# Nanobody substitutions against a CGCGG family RiPP protein

The surface covered by this nanobody was a patch of β-strands and adjoining loops on a CGCGG family rSAM-modified RiPP protein. The strands presented a mix of aromatic, aliphatic, polar and basic side chains, and one loop carried part of the cysteine- and glycine-rich motif.

Target sequence: METSPSSEEHHDNSWSVNLEQPRHEGDRERIVEEAISAVERTAAGNHVNVVTHGECGHPEEYLLDALERALDGIEVEYVDRCGCGGHVTRVHV

Starting nanobody (VHH): QVQLQESGGGLVQAGGSLRLSCAVSGITVSDADLYWYRQAPGKQRELVAIIFIGDFTDYADSAKGRFTISRDNTKNTVYLQMDNLKPEDTAVYYCNAEWGLDEYWGQGTQVTVSS

Predicted starting complex, target first:
């Protein structure tokens, strides 16, 4: 069921989503919402790297558990900081 | 095992364009920071462009405005589009990936820009 006139991209491969935009500053709830959306757009057998701003805190504080509670059949791991300075959380679908 | 293989080099006239490709196997390109370096004869290897996880990019001053790094996750390939080439761009171009604590290099591809 499509719930909006969205043209959201679906990914049949592993990919990365950048959640370090101005709209994400200080907004953990928006980060979680957009991370969930990215995972839902990732085909089974692939993963998505969710990149978050360091100033939003460590993803283990707010993101990993939220993803696991919201989504079934996924595996979530913290990877490391990227060379860009953000945090990388990898979600396997 | 991780392999990086560059292609797309060659001889081109000044003002022309080339697109270099770096085909990656053994790792997923979206999982790594990817780099293009170049080395001209008698000179030190120098950074040209970076694409980070999350698709942030950065460029050496000599490349800004002329070169574009990009990534195609479907083909597991990184590109360097080089426009408005100058004789000074003549070099062997290398692809490099940093993945975890490991670093991987391609064999390089020759770019020669004639005046």
């Amino acid at each position: 069921m499509e719930t909006s006139p969205s043209s959201e991209e679906h990914h049949d491969n592993s990919w990365s989503v950048n959640l370090e935009q101005p709209r994400h500053e200080g907004d953990r709830e928006r980060i979680v919402e957009e991370a969930i959306s990215a995972v839902e757009r990732t085909a089974a057998g692939n993963h998505v790297n969710v990149v978050t701003h360091g100033e939003c805190g460590h993803p283990e504080e707010y993101l990993l558990d939220a993803l696991e509670r919201a989504l079934d059949g996924i595996e979530v791991e913290y990877v490391d900081r990227c060379g860009c300075g953000g945090h990388v959380t990898r979600v396997h679908v | 095992q991780v392999q990086l293989q560059e292609s797309g080099g060659g001889l081109v006239q000044a003002g022309g364009s080339l697109r270099l490709s770096c085909a990656v196997s053994g790792i997923t390109v979206s999982d790594a920071d990817l780099y293009w370096y170049r080395q001209a004869p008698g000179k030190q290897r120098e950074l040209v462009a970076i694409i980070f996880i999350g698709d942030f990019t950065d460029y050496a001053d000599s490349a800004k405005g002329r070169f574009t790094i990009s990534r195609d996750n479907t083909k597991n390939t990184v590109y360097l589009q080089m426009d408005n080439l100058k004789p000074e761009d003549t070099a062997v171009y290398y692809c490099n990936a940093e993945w975890g604590l490991d670093e991987y290099w391609g064999q390089g591809t020759q770019v020669t820009v004639s005046s």

Residues are numbered sequentially along each chain, without an antibody numbering scheme. All structures and outcomes were computed by comparing predicted interfaces, and none was measured.

In the starting model, the binder's CDR1 residues Ser30 and Asp31 lay against the target's Trp15, Ser16, His47, Asn49 and Arg90, while binder Asp33 reached target Gly83. From CDR2, Phe52, Ile53 and Phe56 covered the target's Gly83, Cys84, Val88, Asn18 and Glu20. Each candidate was built on the running best and compared with it.

## Candidate 1: F52G and I53V

Together, F52G and I53V were predicted to destabilize the complex severely. Binder Phe52 had rested on target Gly83 and Cys84, and Ile53 on target Val88, but the candidate could not be placed reliably. Both substitutions removed nonpolar surface, a whole side chain in one case and a single carbon in the other, though their effects could not be separated.

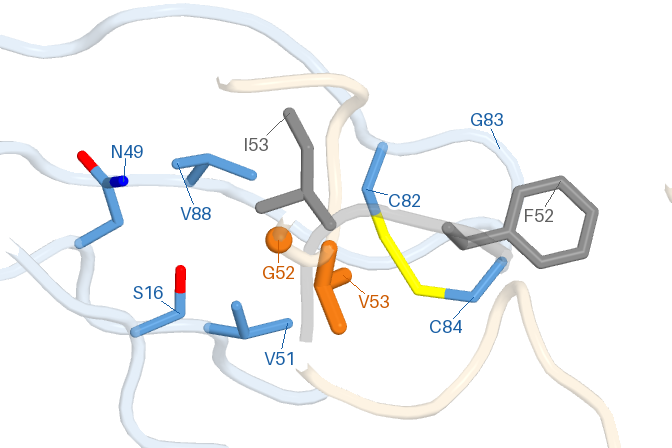
F52G and I53V near target Gly83, Cys84 and Val88, with old side chains gray, new ones orange and target residues blue. The close-ups each come from a single predicted structure, whose polar contacts are dashed; only those that persist from model to model count as bonds in the text.

## Candidate 2: D33L

D33L ranked far lower than the starting design. Binder Asp33 had hydrogen-bonded to the backbone of target Gly83, and with leucine no dependable binding mode emerged. Leucine resembles aspartate in shape but has no side-chain oxygen, so it probably left that backbone without a partner.

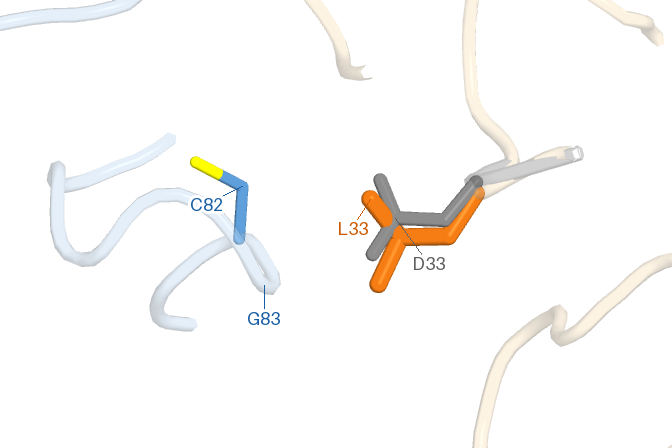
D33L overlaid on the earlier pose, beside target Cys82 and Gly83.

## Candidate 3: S30R and F56W

Predicted affinity decreased sharply with S30R and F56W. Binder Ser30 had nestled against target Trp15, its backbone hydrogen-bonding to Ser16 and Asn49, while Phe56 had touched target Asn18, Glu20 and Cys84. The new arrangement was uncertain. Arginine may have crowded the close backbone approach, but the larger ring at 56 could also have been responsible.

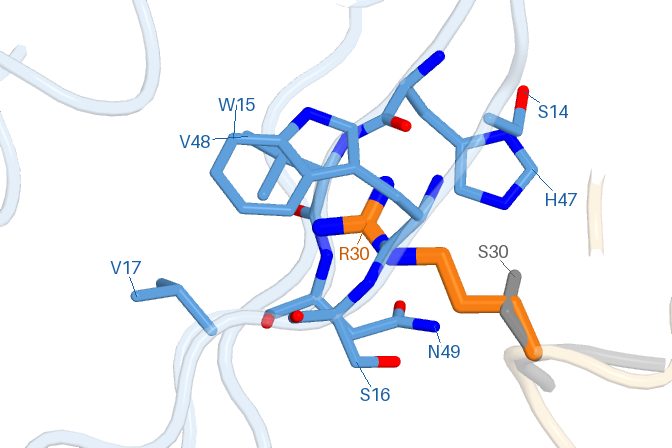
S30R overlaid on the earlier pose, near target Trp15, Ser16 and Asn49.

## Candidate 4: D33P

D33P was expected to hurt a great deal. The model gave no trustworthy pose to replace the one in which binder Asp33 met target Gly83. Like leucine, proline cannot supply the side-chain hydrogen bond, and its ring may additionally have strained the end of CDR1.

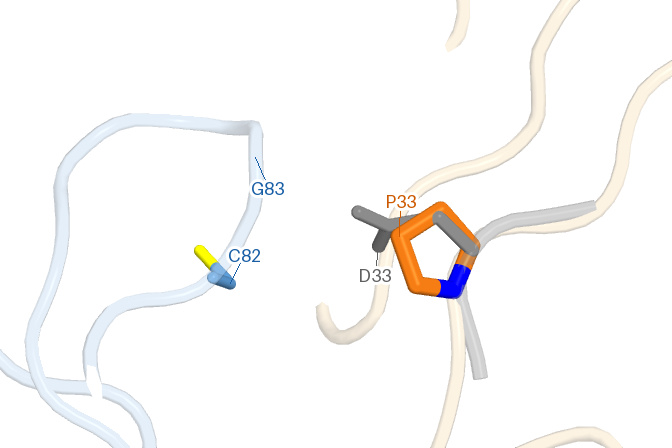
D33P overlaid on the earlier pose, next to target Cys82 and Gly83.

## Candidate 5: F52L

On its own, F52L ranked far lower. Binder Phe52 had covered target Gly83 and Cys84, whereas the leucine variant found no convincing position. Hydrophobicity alone was apparently insufficient. Glycine leaves the backbone exposed, and a flat ring can lie against such a surface more fully than a branched side chain can.

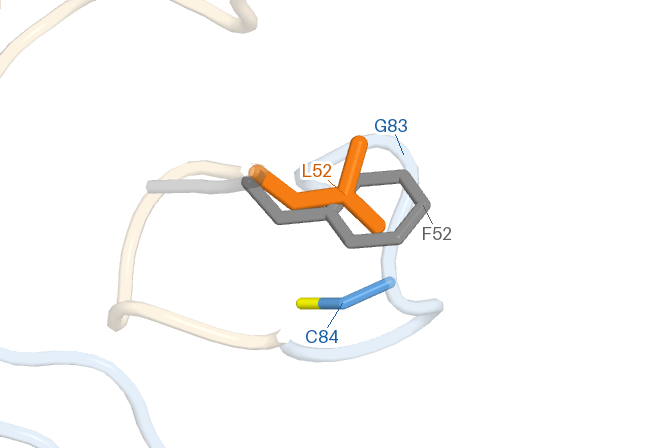
F52L overlaid on the earlier pose, against target Gly83 and Cys84.

## Candidate 6: D31N

D31N was predicted to destabilize the complex greatly. Binder Asp31 had hydrogen-bonded to target His47 and Asn49, packed against His47 and Arg90, and formed a salt bridge with Arg90. With asparagine, the docking became unreliable. The amide kept the size but lost the charge and turned an acceptor into a donor, suggesting that this site needed the carboxylate itself.

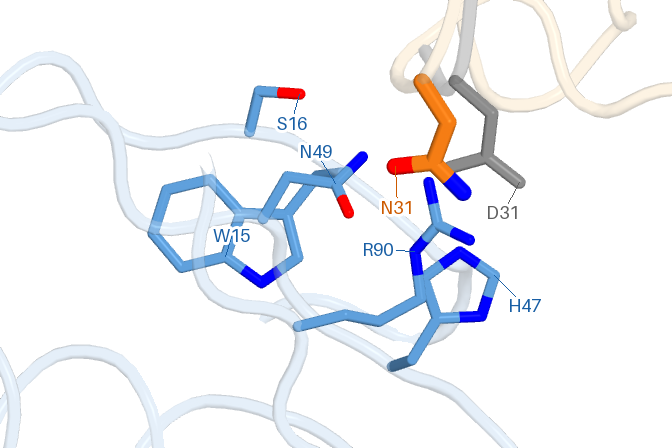
D31N overlaid on the earlier pose, among target His47, Asn49 and Arg90.

## Candidate 7: D31N and F56L

Combining D31N with F56L also decreased predicted affinity steeply. The substitutions removed the binder's charge opposite target Arg90 and its ring beside target Asn18, Glu20 and Cys84, and no credible pose resulted. Since D31N alone had been very damaging, little could be learned about leucine at 56.

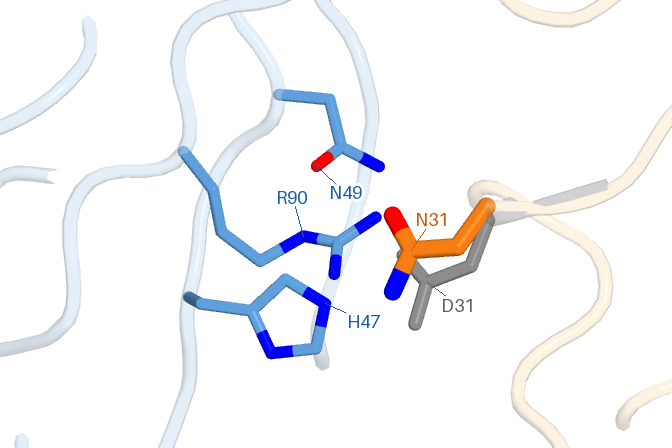
D31N, from the double substitution, overlaid on the earlier pose near target His47, Asn49 and Arg90.

## Candidate 8: G54Q

G54Q was expected to hurt substantially. Binder Gly54 had only grazed target Ser16, Asn18 and Val51, yet glutamine left the interface poorly defined. Sparse contact need not mean spare room, and the long side chain plausibly did not fit between CDR2 and the target strands.

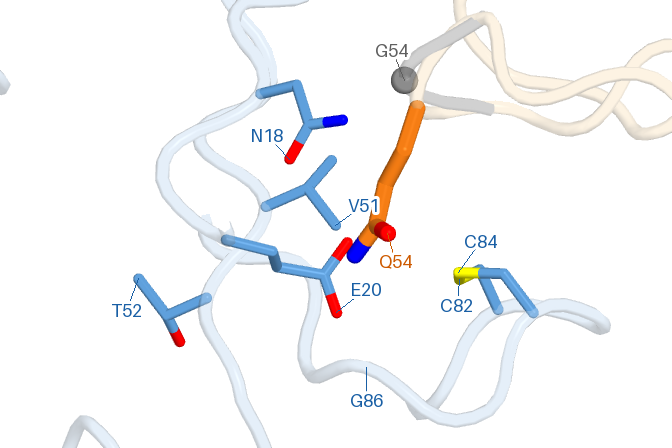
G54Q overlaid on the earlier pose, near target Asn18, Val51 and Cys82.

## Candidate 9: F56R

F56R ranked higher and replaced the starting design as the running best. Binder Phe56 had packed against target Asn18, Glu20 and Cys84, while Arg56 packed only against Cys84, so the contacts did not explain the gain. A positive side chain might suit the neighborhood of acidic Glu20, although this model showed no salt bridge.

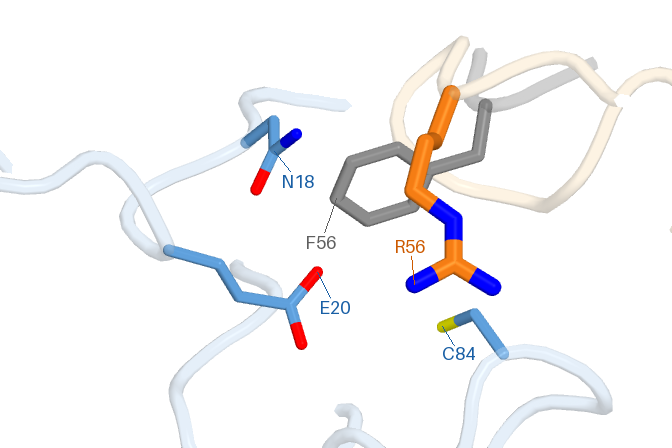
F56R beside target Asn18, Glu20 and Cys84.

## Candidate 10: S30D and D31Y

With Arg56 carried forward, S30D and D31Y ranked far lower. In the running best, binder Ser30 had kept its earlier contacts and also hydrogen-bonded to the backbone of target Ser14, while Asp31 still paired with target Arg90. The candidate's placement was unresolved. An acid at 30 apparently could not make up for losing the one at 31, though tyrosine's bulk or the loss of serine may also have mattered.

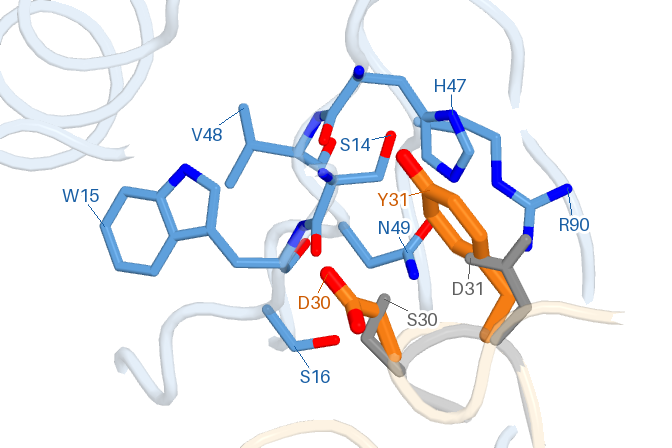
S30D and D31Y overlaid on the earlier pose, near target Trp15, His47, Asn49 and Arg90.

## Candidate 11: G54S

G54S was predicted to stabilize the complex and joined Arg56 in the running best. Where binder Gly54 had made only glancing contact, Ser54 packed against target Asn18 and Val51. Neighboring binder Ile53 also gained a backbone hydrogen bond to target Ser16. Serine seemed small enough to fill a gap that glutamine had overfilled, perhaps seating CDR2 more closely.

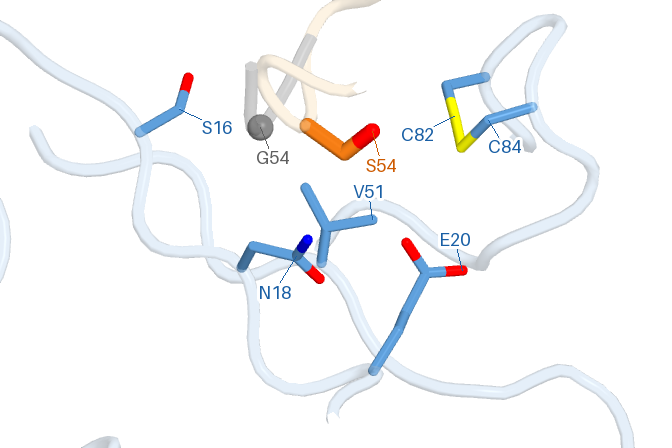
G54S near target Ser16, Asn18 and Val51.

## Candidate 12: T28S and I53F

The pair T28S and I53F caused a large decrease in predicted affinity. Binder Thr28 had merely brushed target Ser14 and His47, whereas Ile53 had sat among target Asn49, Cys82 and Val88 with its backbone bonded to Ser16. The variant could not be docked with confidence. A ring crowding the site at 53 seemed the likelier cause, but neither substitution was tested alone.

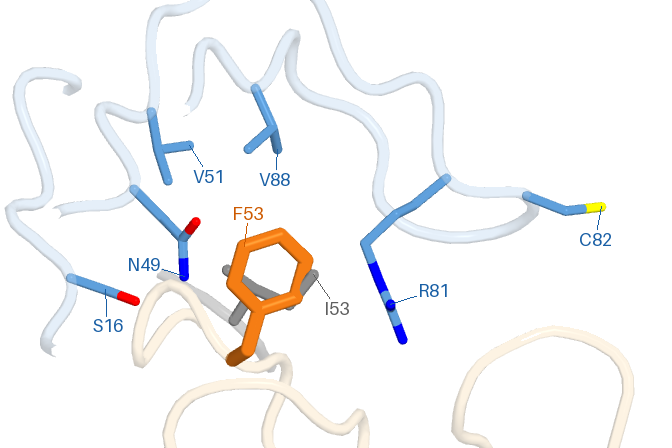
I53F among target Ser16, Asn49, Cys82 and Val88.

## Candidate 13: D33N

D33N was expected to hurt badly. The pose shifted, and binder Asn33 hardly reached target Gly83, to whose backbone Asp33 had hydrogen-bonded. Asparagine can form hydrogen bonds but is a weaker acceptor than a carboxylate. Taken with the leucine and proline results, this suggested that the position needed a short, charged acceptor.

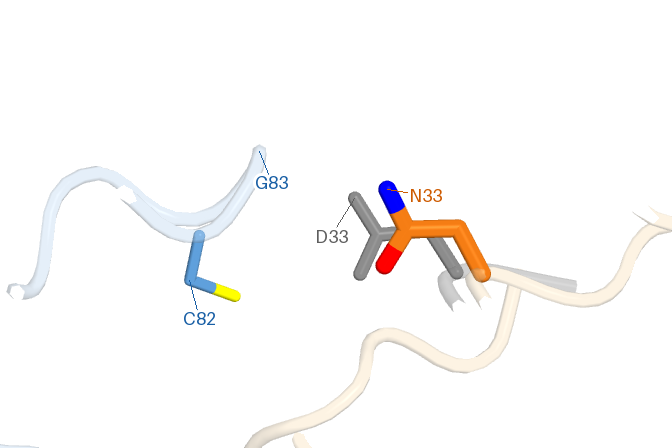
D33N beside target Cys82 and Gly83.

## Candidate 14: D55G and R56I

D55G with R56I was predicted to destabilize the complex strongly. Binder Asp55 had made only faint contact with target Ser16, and Arg56 had by then been hydrogen-bonding to the backbone of target Cys84. No reliable complex was obtained. Isoleucine could not provide that bond, and glycine may have loosened CDR2, so either could have contributed.

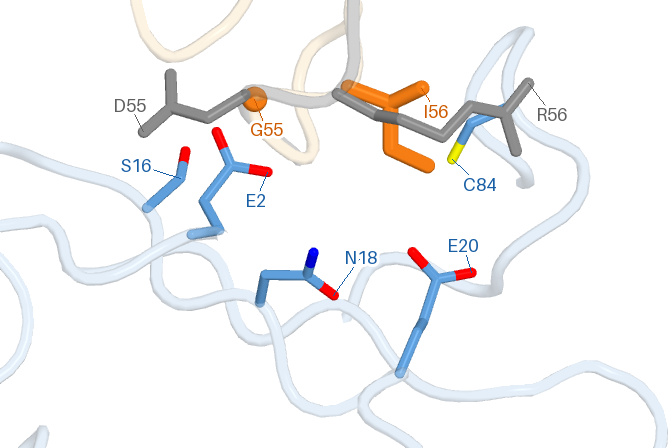
D55G and R56I overlaid on the earlier pose, near target Ser16, Glu20 and Cys84.

## Candidate 15: T28V and F52Y

Predicted affinity increased with T28V and F52Y, and both entered the running best. Binder Thr28 had skimmed target Ser14 and His47, while Val28, with a methyl in place of the hydroxyl, packed against His47. Binder Tyr52 preserved the ring contact that Phe52 had made with target Gly83 and Cys84. The new packing offered a possible explanation, but the gain could be credited only to the pair.

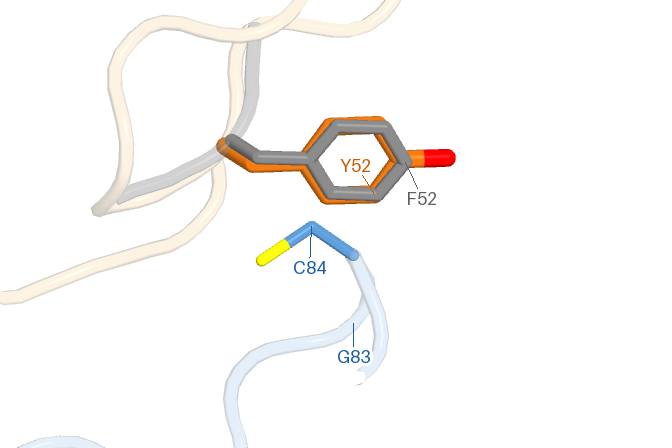
F52Y against target Gly83 and Cys84.

## Candidate 16: S54E

S54E ranked far below the running best. Binder Ser54 had rested against target Val51, and glutamate left no well-supported pose. The result echoed glutamine and again pointed to limited space. A negative charge near target Glu20 may have added a further penalty.

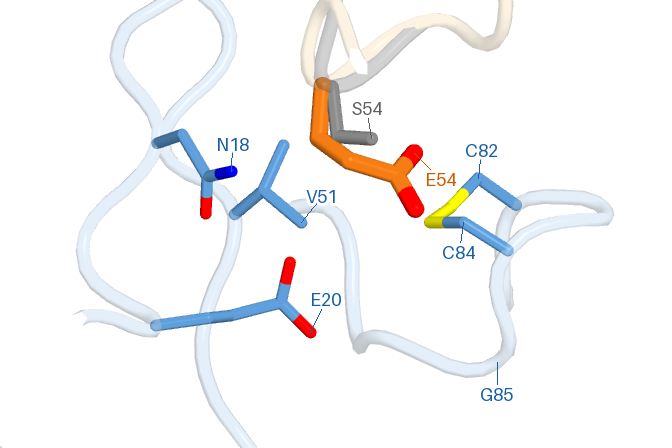
S54E overlaid on the earlier pose, near target Asn18, Glu20 and Val51.

## Candidate 17: I53S

I53S was expected to hurt heavily. Binder Ile53 had packed against target Asn49, Cys82 and Val88 and hydrogen-bonded through its backbone to Ser16, but the serine variant's position was indeterminate. Serine retained the backbone groups, so the loss probably came from leaving a largely nonpolar site underfilled.

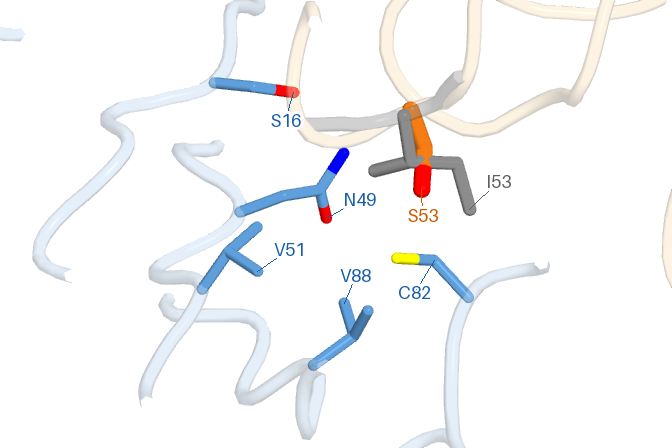
I53S overlaid on the earlier pose, among target Asn49, Cys82 and Val88.

## The overall best design

Candidate 15 was the overall best, carrying T28V, F52Y, G54S and F56R. It ranked far higher than the starting design, and its interface was predicted with confidence. In its model, binder Arg56 packed against target Glu20 and formed a salt bridge with it.

Final nanobody: QVQLQESGGGLVQAGGSLRLSCAVSGIVVSDADLYWYRQAPGKQRELVAIIYISDRTDYADSAKGRFTISRDNTKNTVYLQMDNLKPEDTAVYYCNAEWGLDEYWGQGTQVTVSS

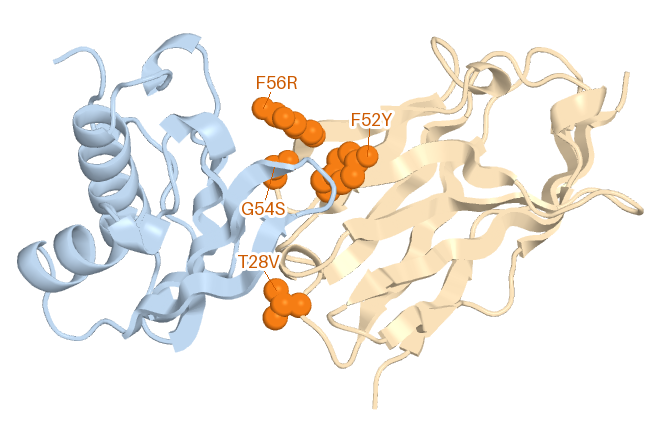
The whole final complex, with the target pale blue, the binder pale orange and side chains that differ from the start shown as orange spheres.

## What the target wants from a binder

In CDR1, the predictions favored aspartate at binder position 31, facing target His47, Asn49 and Arg90, and at 33, facing the Gly83 backbone. Even asparagine was a poor replacement at either. Ser30 stayed close to target Trp15, and Val28 packed on His47, although both positions were varied only in pairs.

In CDR2, they favored an aromatic ring at 52 over target Gly83 and Cys84, isoleucine at 53 against Cys82 and Val88, and a small serine at 54 beside Val51. Arginine was preferred to phenylalanine at 56, near target Glu20 and Cys84, though its exact contacts varied between models.

The clearest changes to avoid, according to the predictions, were neutralizing either aspartate, replacing the ring at 52 with leucine, making 53 small and polar, and placing a long side chain at 54.